User: What is the target, and where does the binder sit?

Model: It is subunit rpc9 of DNA-directed RNA polymerase III from Dictyostelium discoideum. The site combines an extended N-terminal segment with neighbouring helices. All structures and binding outcomes here are computed, not measured.

User: The target sequence is: MKIIKKDKEEIITNFEVLQLLKHKRRIEEQVLLNEFVNNVIRYLETTPASKQTIESVKECKKSVTKLADTSGCKILTGEMLQILNIAPSSEVEVHLVIEDCEDRIDAKEVLKEIKNSLGEEAVIRDEDNL

The starting design, a 75-residue minibinder, is: GPPSRATAIFEDKNGEVYEVVVDLDKLPGFDPNAEIEAGLLPDDDDDPNLLLPIVMAKNPDGTKNVYALRRRLKQ

This is the structural model for those sequences.
Amino acid sequence: MKIIKKDKEEIITNFEVLQLLKHKRRIEEQVLLNEFVNNVIRYLETTPASKQTIESVKECKKSVTKLADTSGCKILTGEMLQILNIAPSSEVEVHLVIEDCEDRIDAKEVLKEIKNSLGEEAVIRDEDNL
Amino acid sequence: GPPSRATAIFEDKNGEVYEVVVDLDKLPGFDPNAEIEAGLLPDDDDDPNLLLPIVMAKNPDGTKNVYALRRRLKQ
């Protein structure tokens, strides 16, 4: 058994996880791991990650970061991660993912940027415009 | 208090076992009362030194969280 020490680690978004796992080659003998991966995919398909694209995620990061810069605020990496993973749909939810939001940034404006990037993409885009 | 770490283990096709520890208290929005399930897989089939530990947390209220931590092995 090799003891593995980390050099660097990065928490990736649910969208990135979903894309990676759906395209990951499976080793049939790894029954328990494959079952775990299936459970993760099944869950993530029910989350906002399933309706995201490379473009919508990039736009969300850009527009929220720009709003924060204009507000004199820096959005923490963990806060951006939760914005992308949860896709807040209300000001209350924005307050839950941005620490001390009332003192840092206008939650209504953040919500507007999230909806314009993630929510609009999810509503407009589908495979057959259904 | 309860442990703030989860262990993920991967055995490759040659029988080599890799063990990765995830610090749960550093995960954004992590609920310390959640039930934890963890797995470890190669992040990239072409780069065996890039691993992806994944934690699935089931919160007491029935909601879930997934955390994936891209990690490179040191030689």

With L69V and R71V, is binding tightened or loosened?

Model: Tightened, the prediction says. Both sit in the binder's fifth strand, which pairs with a target strand. Val69 keeps leucine's contact with target Glu9 but not Ile11. Val71 gives up a salt bridge to target Glu9, yet still touches Lys6 without placing a positive charge beside it. Relieved repulsion may help, though neither replacement is tested alone. This variant becomes the working design.

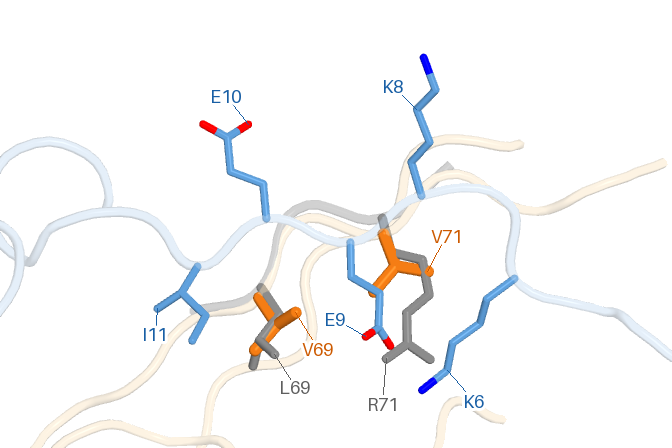
L69V and R71V, old side chains gray and new ones orange, with target Lys6, Glu9 and Ile11 in blue. The close-ups each come from a single predicted structure, whose polar contacts are dashed; only those that persist from model to model count as bonds in the text.

User: Does D45Y sacrifice binding strength?

Model: Yes, predicted strength drops. This loop aspartate forms a salt bridge with target Lys24. Tyrosine instead lies against Lys24, Arg25 and Ile27 and hydrogen-bonds to Gln30. That basic patch apparently values a negative charge above broader contact, so Asp45 stays.

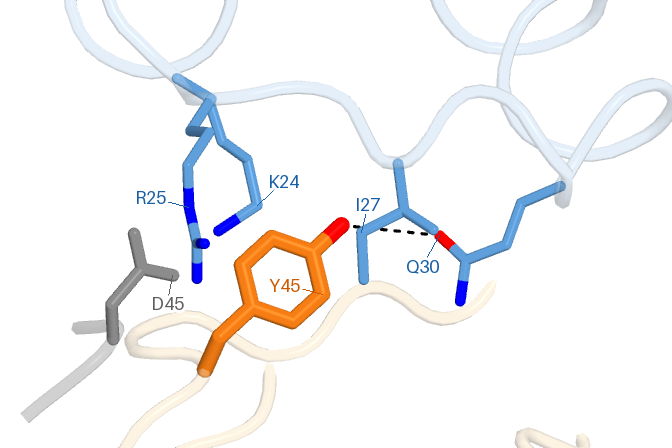
D45Y with target Lys24, Arg25, Ile27 and Gln30.

User: How do N65L and R72Q rate together?

Model: Very harmful to predicted binding, so both are dropped. In the fifth strand, Leu65 loses asparagine's faint contact with target Tyr43, while Gln72 retains arginine's backbone hydrogen bonds to target Asp7 and Lys8. These small local changes do not explain so large a loss.

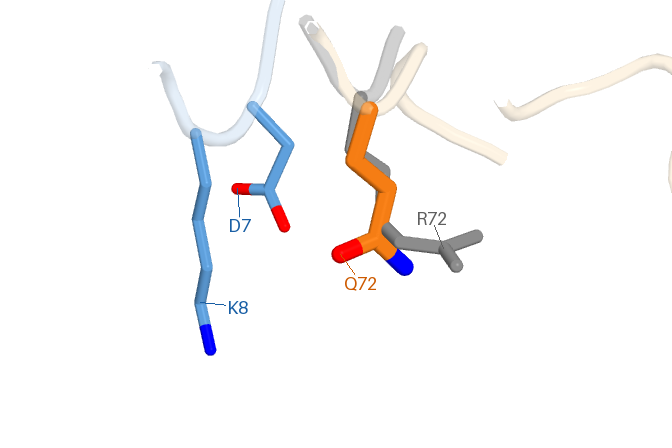
R72Q with target Asp7 and Lys8.

User: Is binding preserved in the K64P variant?

Model: No, it is predicted to weaken. Proline still touches target Tyr43 and adds Thr47, but lysine's backbone hydrogen bond to Tyr43 disappears. Proline has no amide hydrogen and restricts the backbone, which probably suits this fifth-strand position poorly. Lys64 stays.

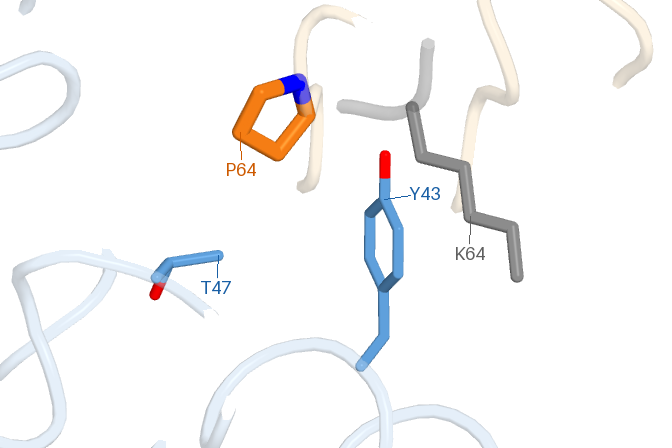
K64P with target Tyr43 and Thr47.

User: Does F10Y tighten or loosen binding?

Model: It tightens it, as modelled. Phenylalanine in the first strand only grazes target Gln30 and Leu33. Tyrosine settles against Leu33, and neighbouring binder Glu11 gains a backbone hydrogen bond to target Gln30, suggesting this edge seats better. Tyr10 joins the working design.

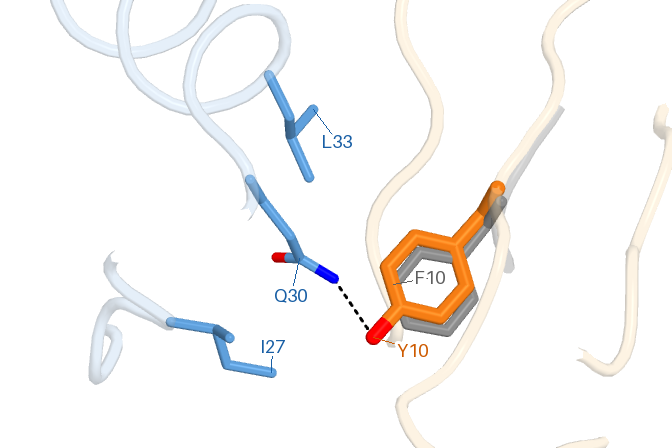
F10Y with target Ile27, Gln30 and Leu33.

User: Does R5E cost any strength?

Model: No, computed strength is preserved. Neither side chain at this first-strand position makes lasting contact with the target, which probably explains why reversing the charge matters little. With no gain, Arg5 stays.

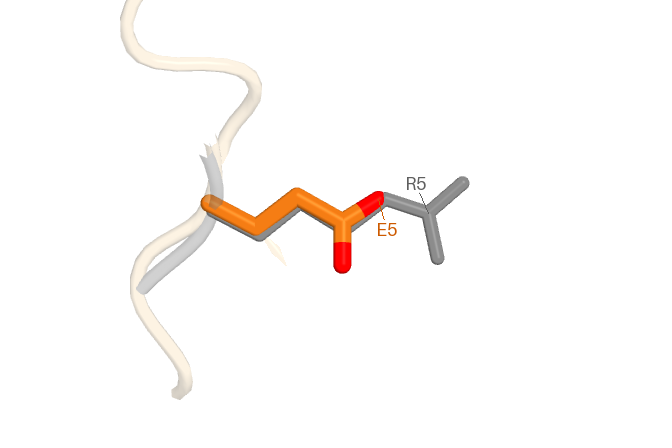
R5E, with no target residue close enough to draw.

User: How would you rate A38Y?

Model: Harmful, going by the prediction. Alanine in the third strand only brushes target Phe36, and the much larger tyrosine does no more. Meanwhile, binder Tyr10 and Glu11 lose their contacts with target Leu33 and Gln30, so the bulk may unsettle that edge. Ala38 stays.

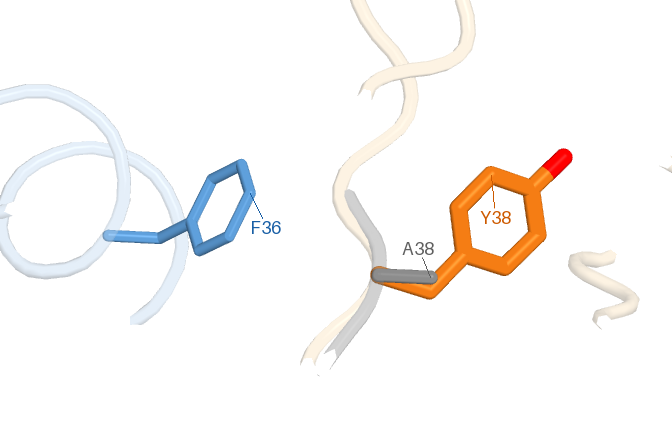
A38Y with target Phe36.

User: Is binding preserved with P28H and D44Y?

Model: No, predicted binding falls sharply. Binder Pro28 nestles against target Ile11, Gly78, Leu81 and Gln82. Histidine loses the hydrophobic Ile11 and Leu81, while adding Glu79 and a backbone hydrogen bond to Gln82. In another loop, Asp44 hardly reaches target Lys24, whereas tyrosine contacts Leu20, His23 and Lys24, and binder Asp45 loses its salt bridge. Either replacement could be responsible, and neither is kept.

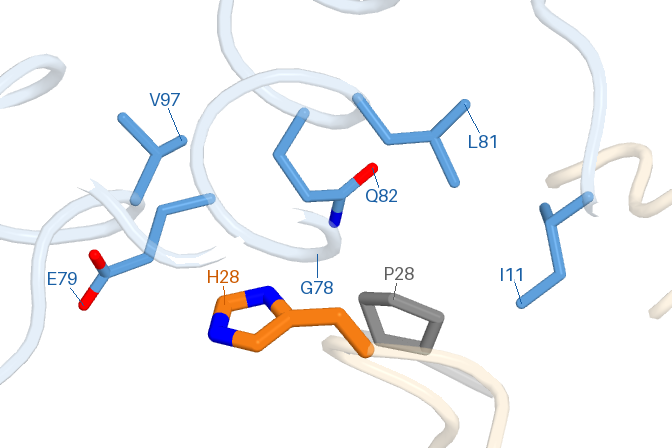
P28H with target Ile11, Gly78, Glu79, Leu81 and Gln82.

User: With L73I and K74E, is binding tighter or looser?

Model: Seemingly neither, in the prediction. Near the binder's C-terminus, Ile73 rests on target Ile4, where leucine only skimmed Lys5 and Asp7. Glu74 keeps the backbone hydrogen bond to target Lys5, but loses Lys6 and brings a negative charge near Asp7. Gain and cost may cancel, and the working design is unchanged.

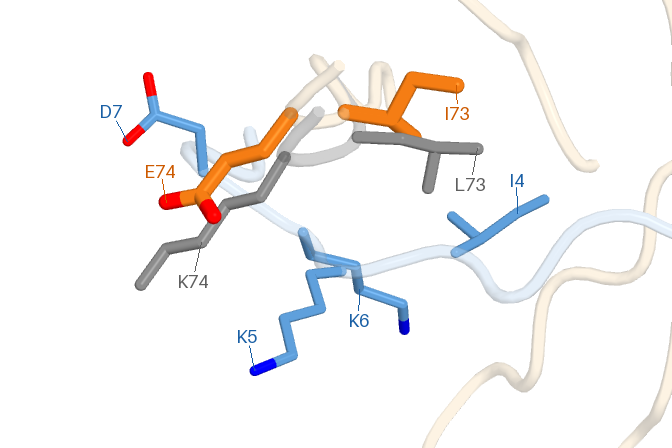
L73I and K74E with target Ile4, Lys5, Lys6 and Asp7.

User: Do E19V and K74Q sacrifice strength?

Model: No, strength is expected to hold. In the second strand, Val19 trades a salt bridge with target Lys2 for contact with Met1. Gln74 keeps the backbone bond to target Lys5, as lysine and glutamate do, suggesting that the side chain is secondary there. Neither is carried forward.

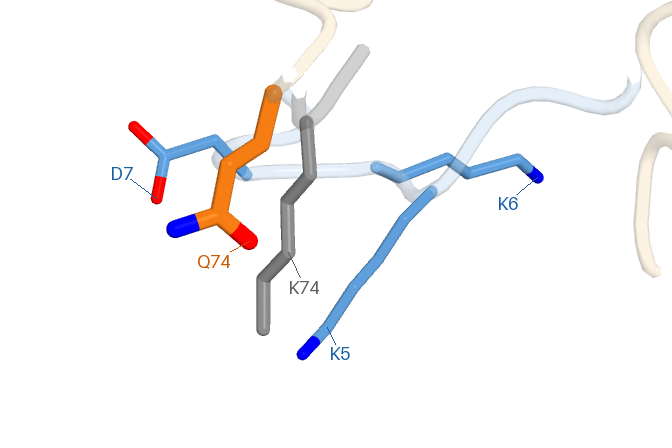
K74Q with target Lys5, Lys6 and Asp7.

User: Rate K64F for its effect on binding.

Model: Most likely neutral, as computed. Like lysine, phenylalanine lies against target Tyr43 and makes the backbone hydrogen bond that proline loses. The ring brings no evident advantage, so Lys64 remains.

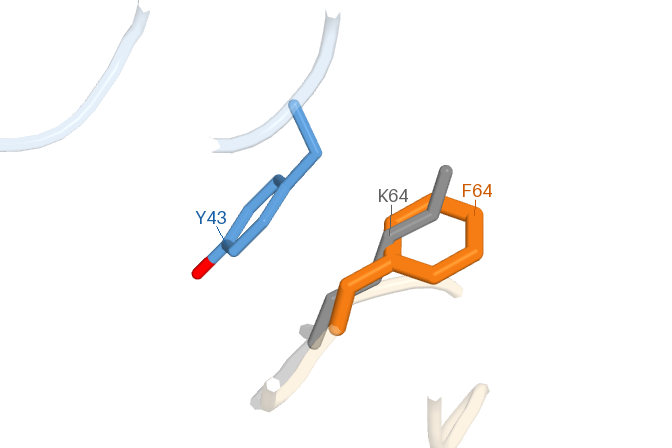
K64F with target Tyr43.

User: Does the I54D variant preserve binding?

Model: No, predicted binding is greatly reduced. Ile54, in the fourth strand, sits against target Leu21, Phe36 and Val40. With aspartate, the binder cannot be placed reliably, so its new contacts are uncertain. Burying a charge in that hydrophobic patch is probably too costly. Ile54 stays.

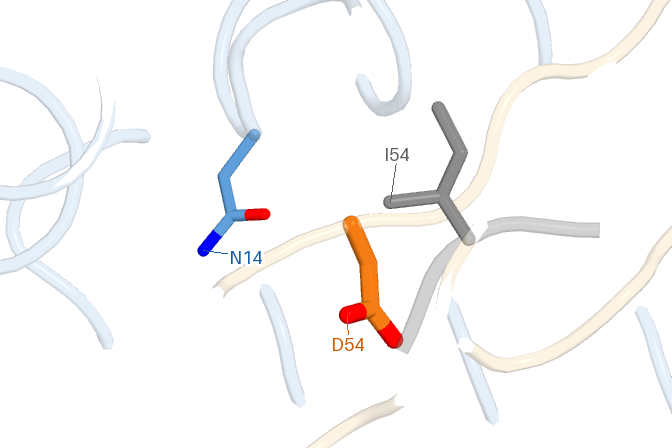
I54D, with the old binder laid onto the new pose and target Asn14 drawn.

User: With D43V, is binding tightened or loosened?

Model: Slightly tightened, by the look of the prediction. This loop aspartate makes only glancing contact with target Leu20 and Lys24. Valine rests on Leu20, plausibly a better match for a nonpolar side chain, and binder Arg70 gains a salt bridge to target Glu10. Val43 enters the working design.

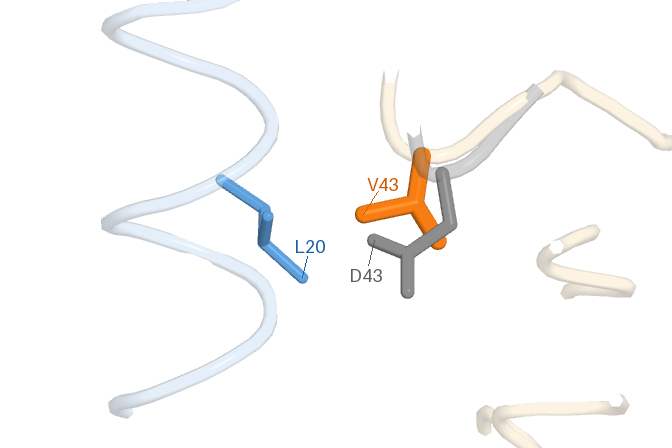
D43V with target Leu20.

User: Is strength sacrificed with E19H and K64W?

Model: No, modelled strength is about the same. His19 touches target Met1, as glutamate does in the working design. Trp64 retains both the packing and the backbone hydrogen bond with target Tyr43. Each seems to do its predecessor's job, and neither is adopted.

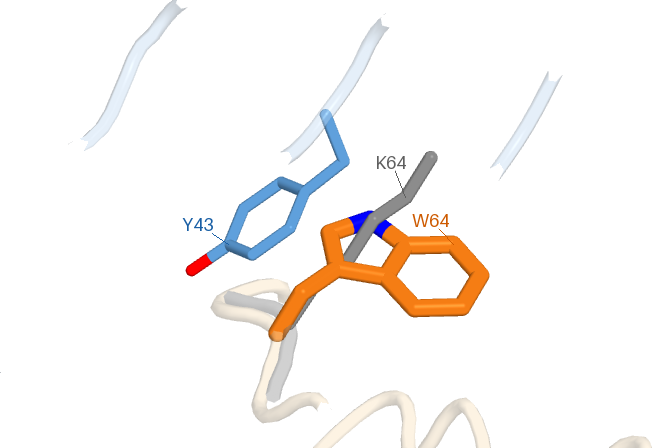
K64W with target Tyr43.

User: How does L41I rate?

Model: Neutral, according to the prediction. Leucine in the third strand contacts target Leu21 and Lys24. Isoleucine keeps both and adds Leu33, while binder Asp45 loses its salt bridge to target Arg25. Either hydrophobic shape appears to fit, and Leu41 stays.

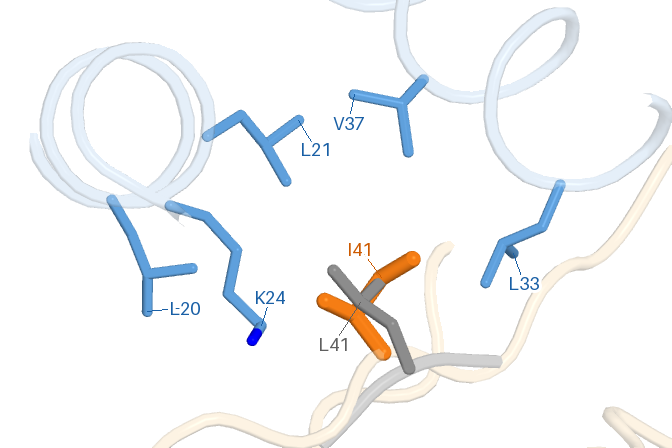
L41I with target Leu21, Lys24 and Leu33.

User: Is binding preserved with V21Q and A68Y?

Model: No, a large loss is predicted. Gln21, in the second strand, keeps valine's backbone hydrogen bond to target Lys6. Ala68, in the fifth, both touches target Ile12 and pairs with its backbone. Tyrosine keeps the pairing but reaches to target Val17, Val40 and Leu44 instead. It may crowd a space suited to alanine, though its effect cannot be separated from that of V21Q. Both are dropped.

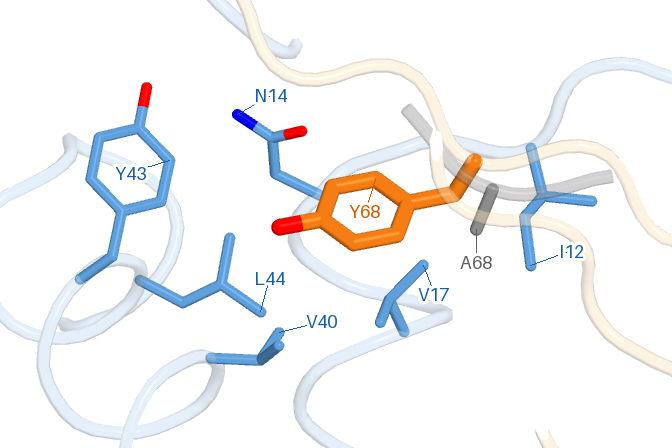
A68Y with target Ile12, Val17, Val40 and Leu44.

User: Which design is best overall?

Model: The one carrying F10Y, D43V, L69V and R71V. It is predicted to bind far better than the start, with a confidently modelled interface.

Its sequence is: GPPSRATAIYEDKNGEVYEVVVDLDKLPGFDPNAEIEAGLLPVDDDDPNLLLPIVMAKNPDGTKNVYAVRVRLKQ

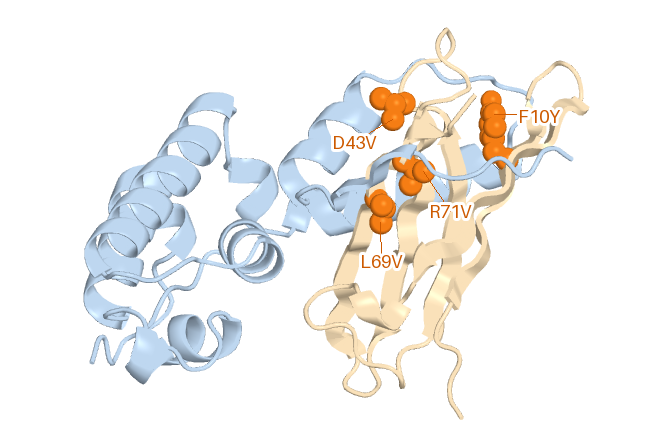
The final complex, target pale blue and binder pale orange, with side chains that differ from the start as orange spheres.

User: What does this target want from a binder?

Model: The predictions favor backbone pairing beside a hydrophobic face. Binder Ala68, Arg70, Arg72 and Lys74 hydrogen-bond along the target's backbone from Ile12 to Lys5. Binder Leu41, Leu52, Ile54, Met56 and Val66 cover the helices, with the clearest case for a nonpolar side chain at 54.

Around that core, they favor tyrosine at binder position 10, aspartate at 45 facing target Lys24 and Arg25, valines at 69 and 71 as a pair, and, slightly, valine at 43. Position 64 accepts lysine or an aromatic ring with its backbone bond intact, and 5, 19 and 74 appear tolerant.

They disfavor aspartate at 54, proline at 64, and tyrosine at 38 or 45. Keeping binder Val21, Pro28, Asp44, Asn65, Ala68 and Arg72 is also prudent, although that evidence comes only from paired replacements.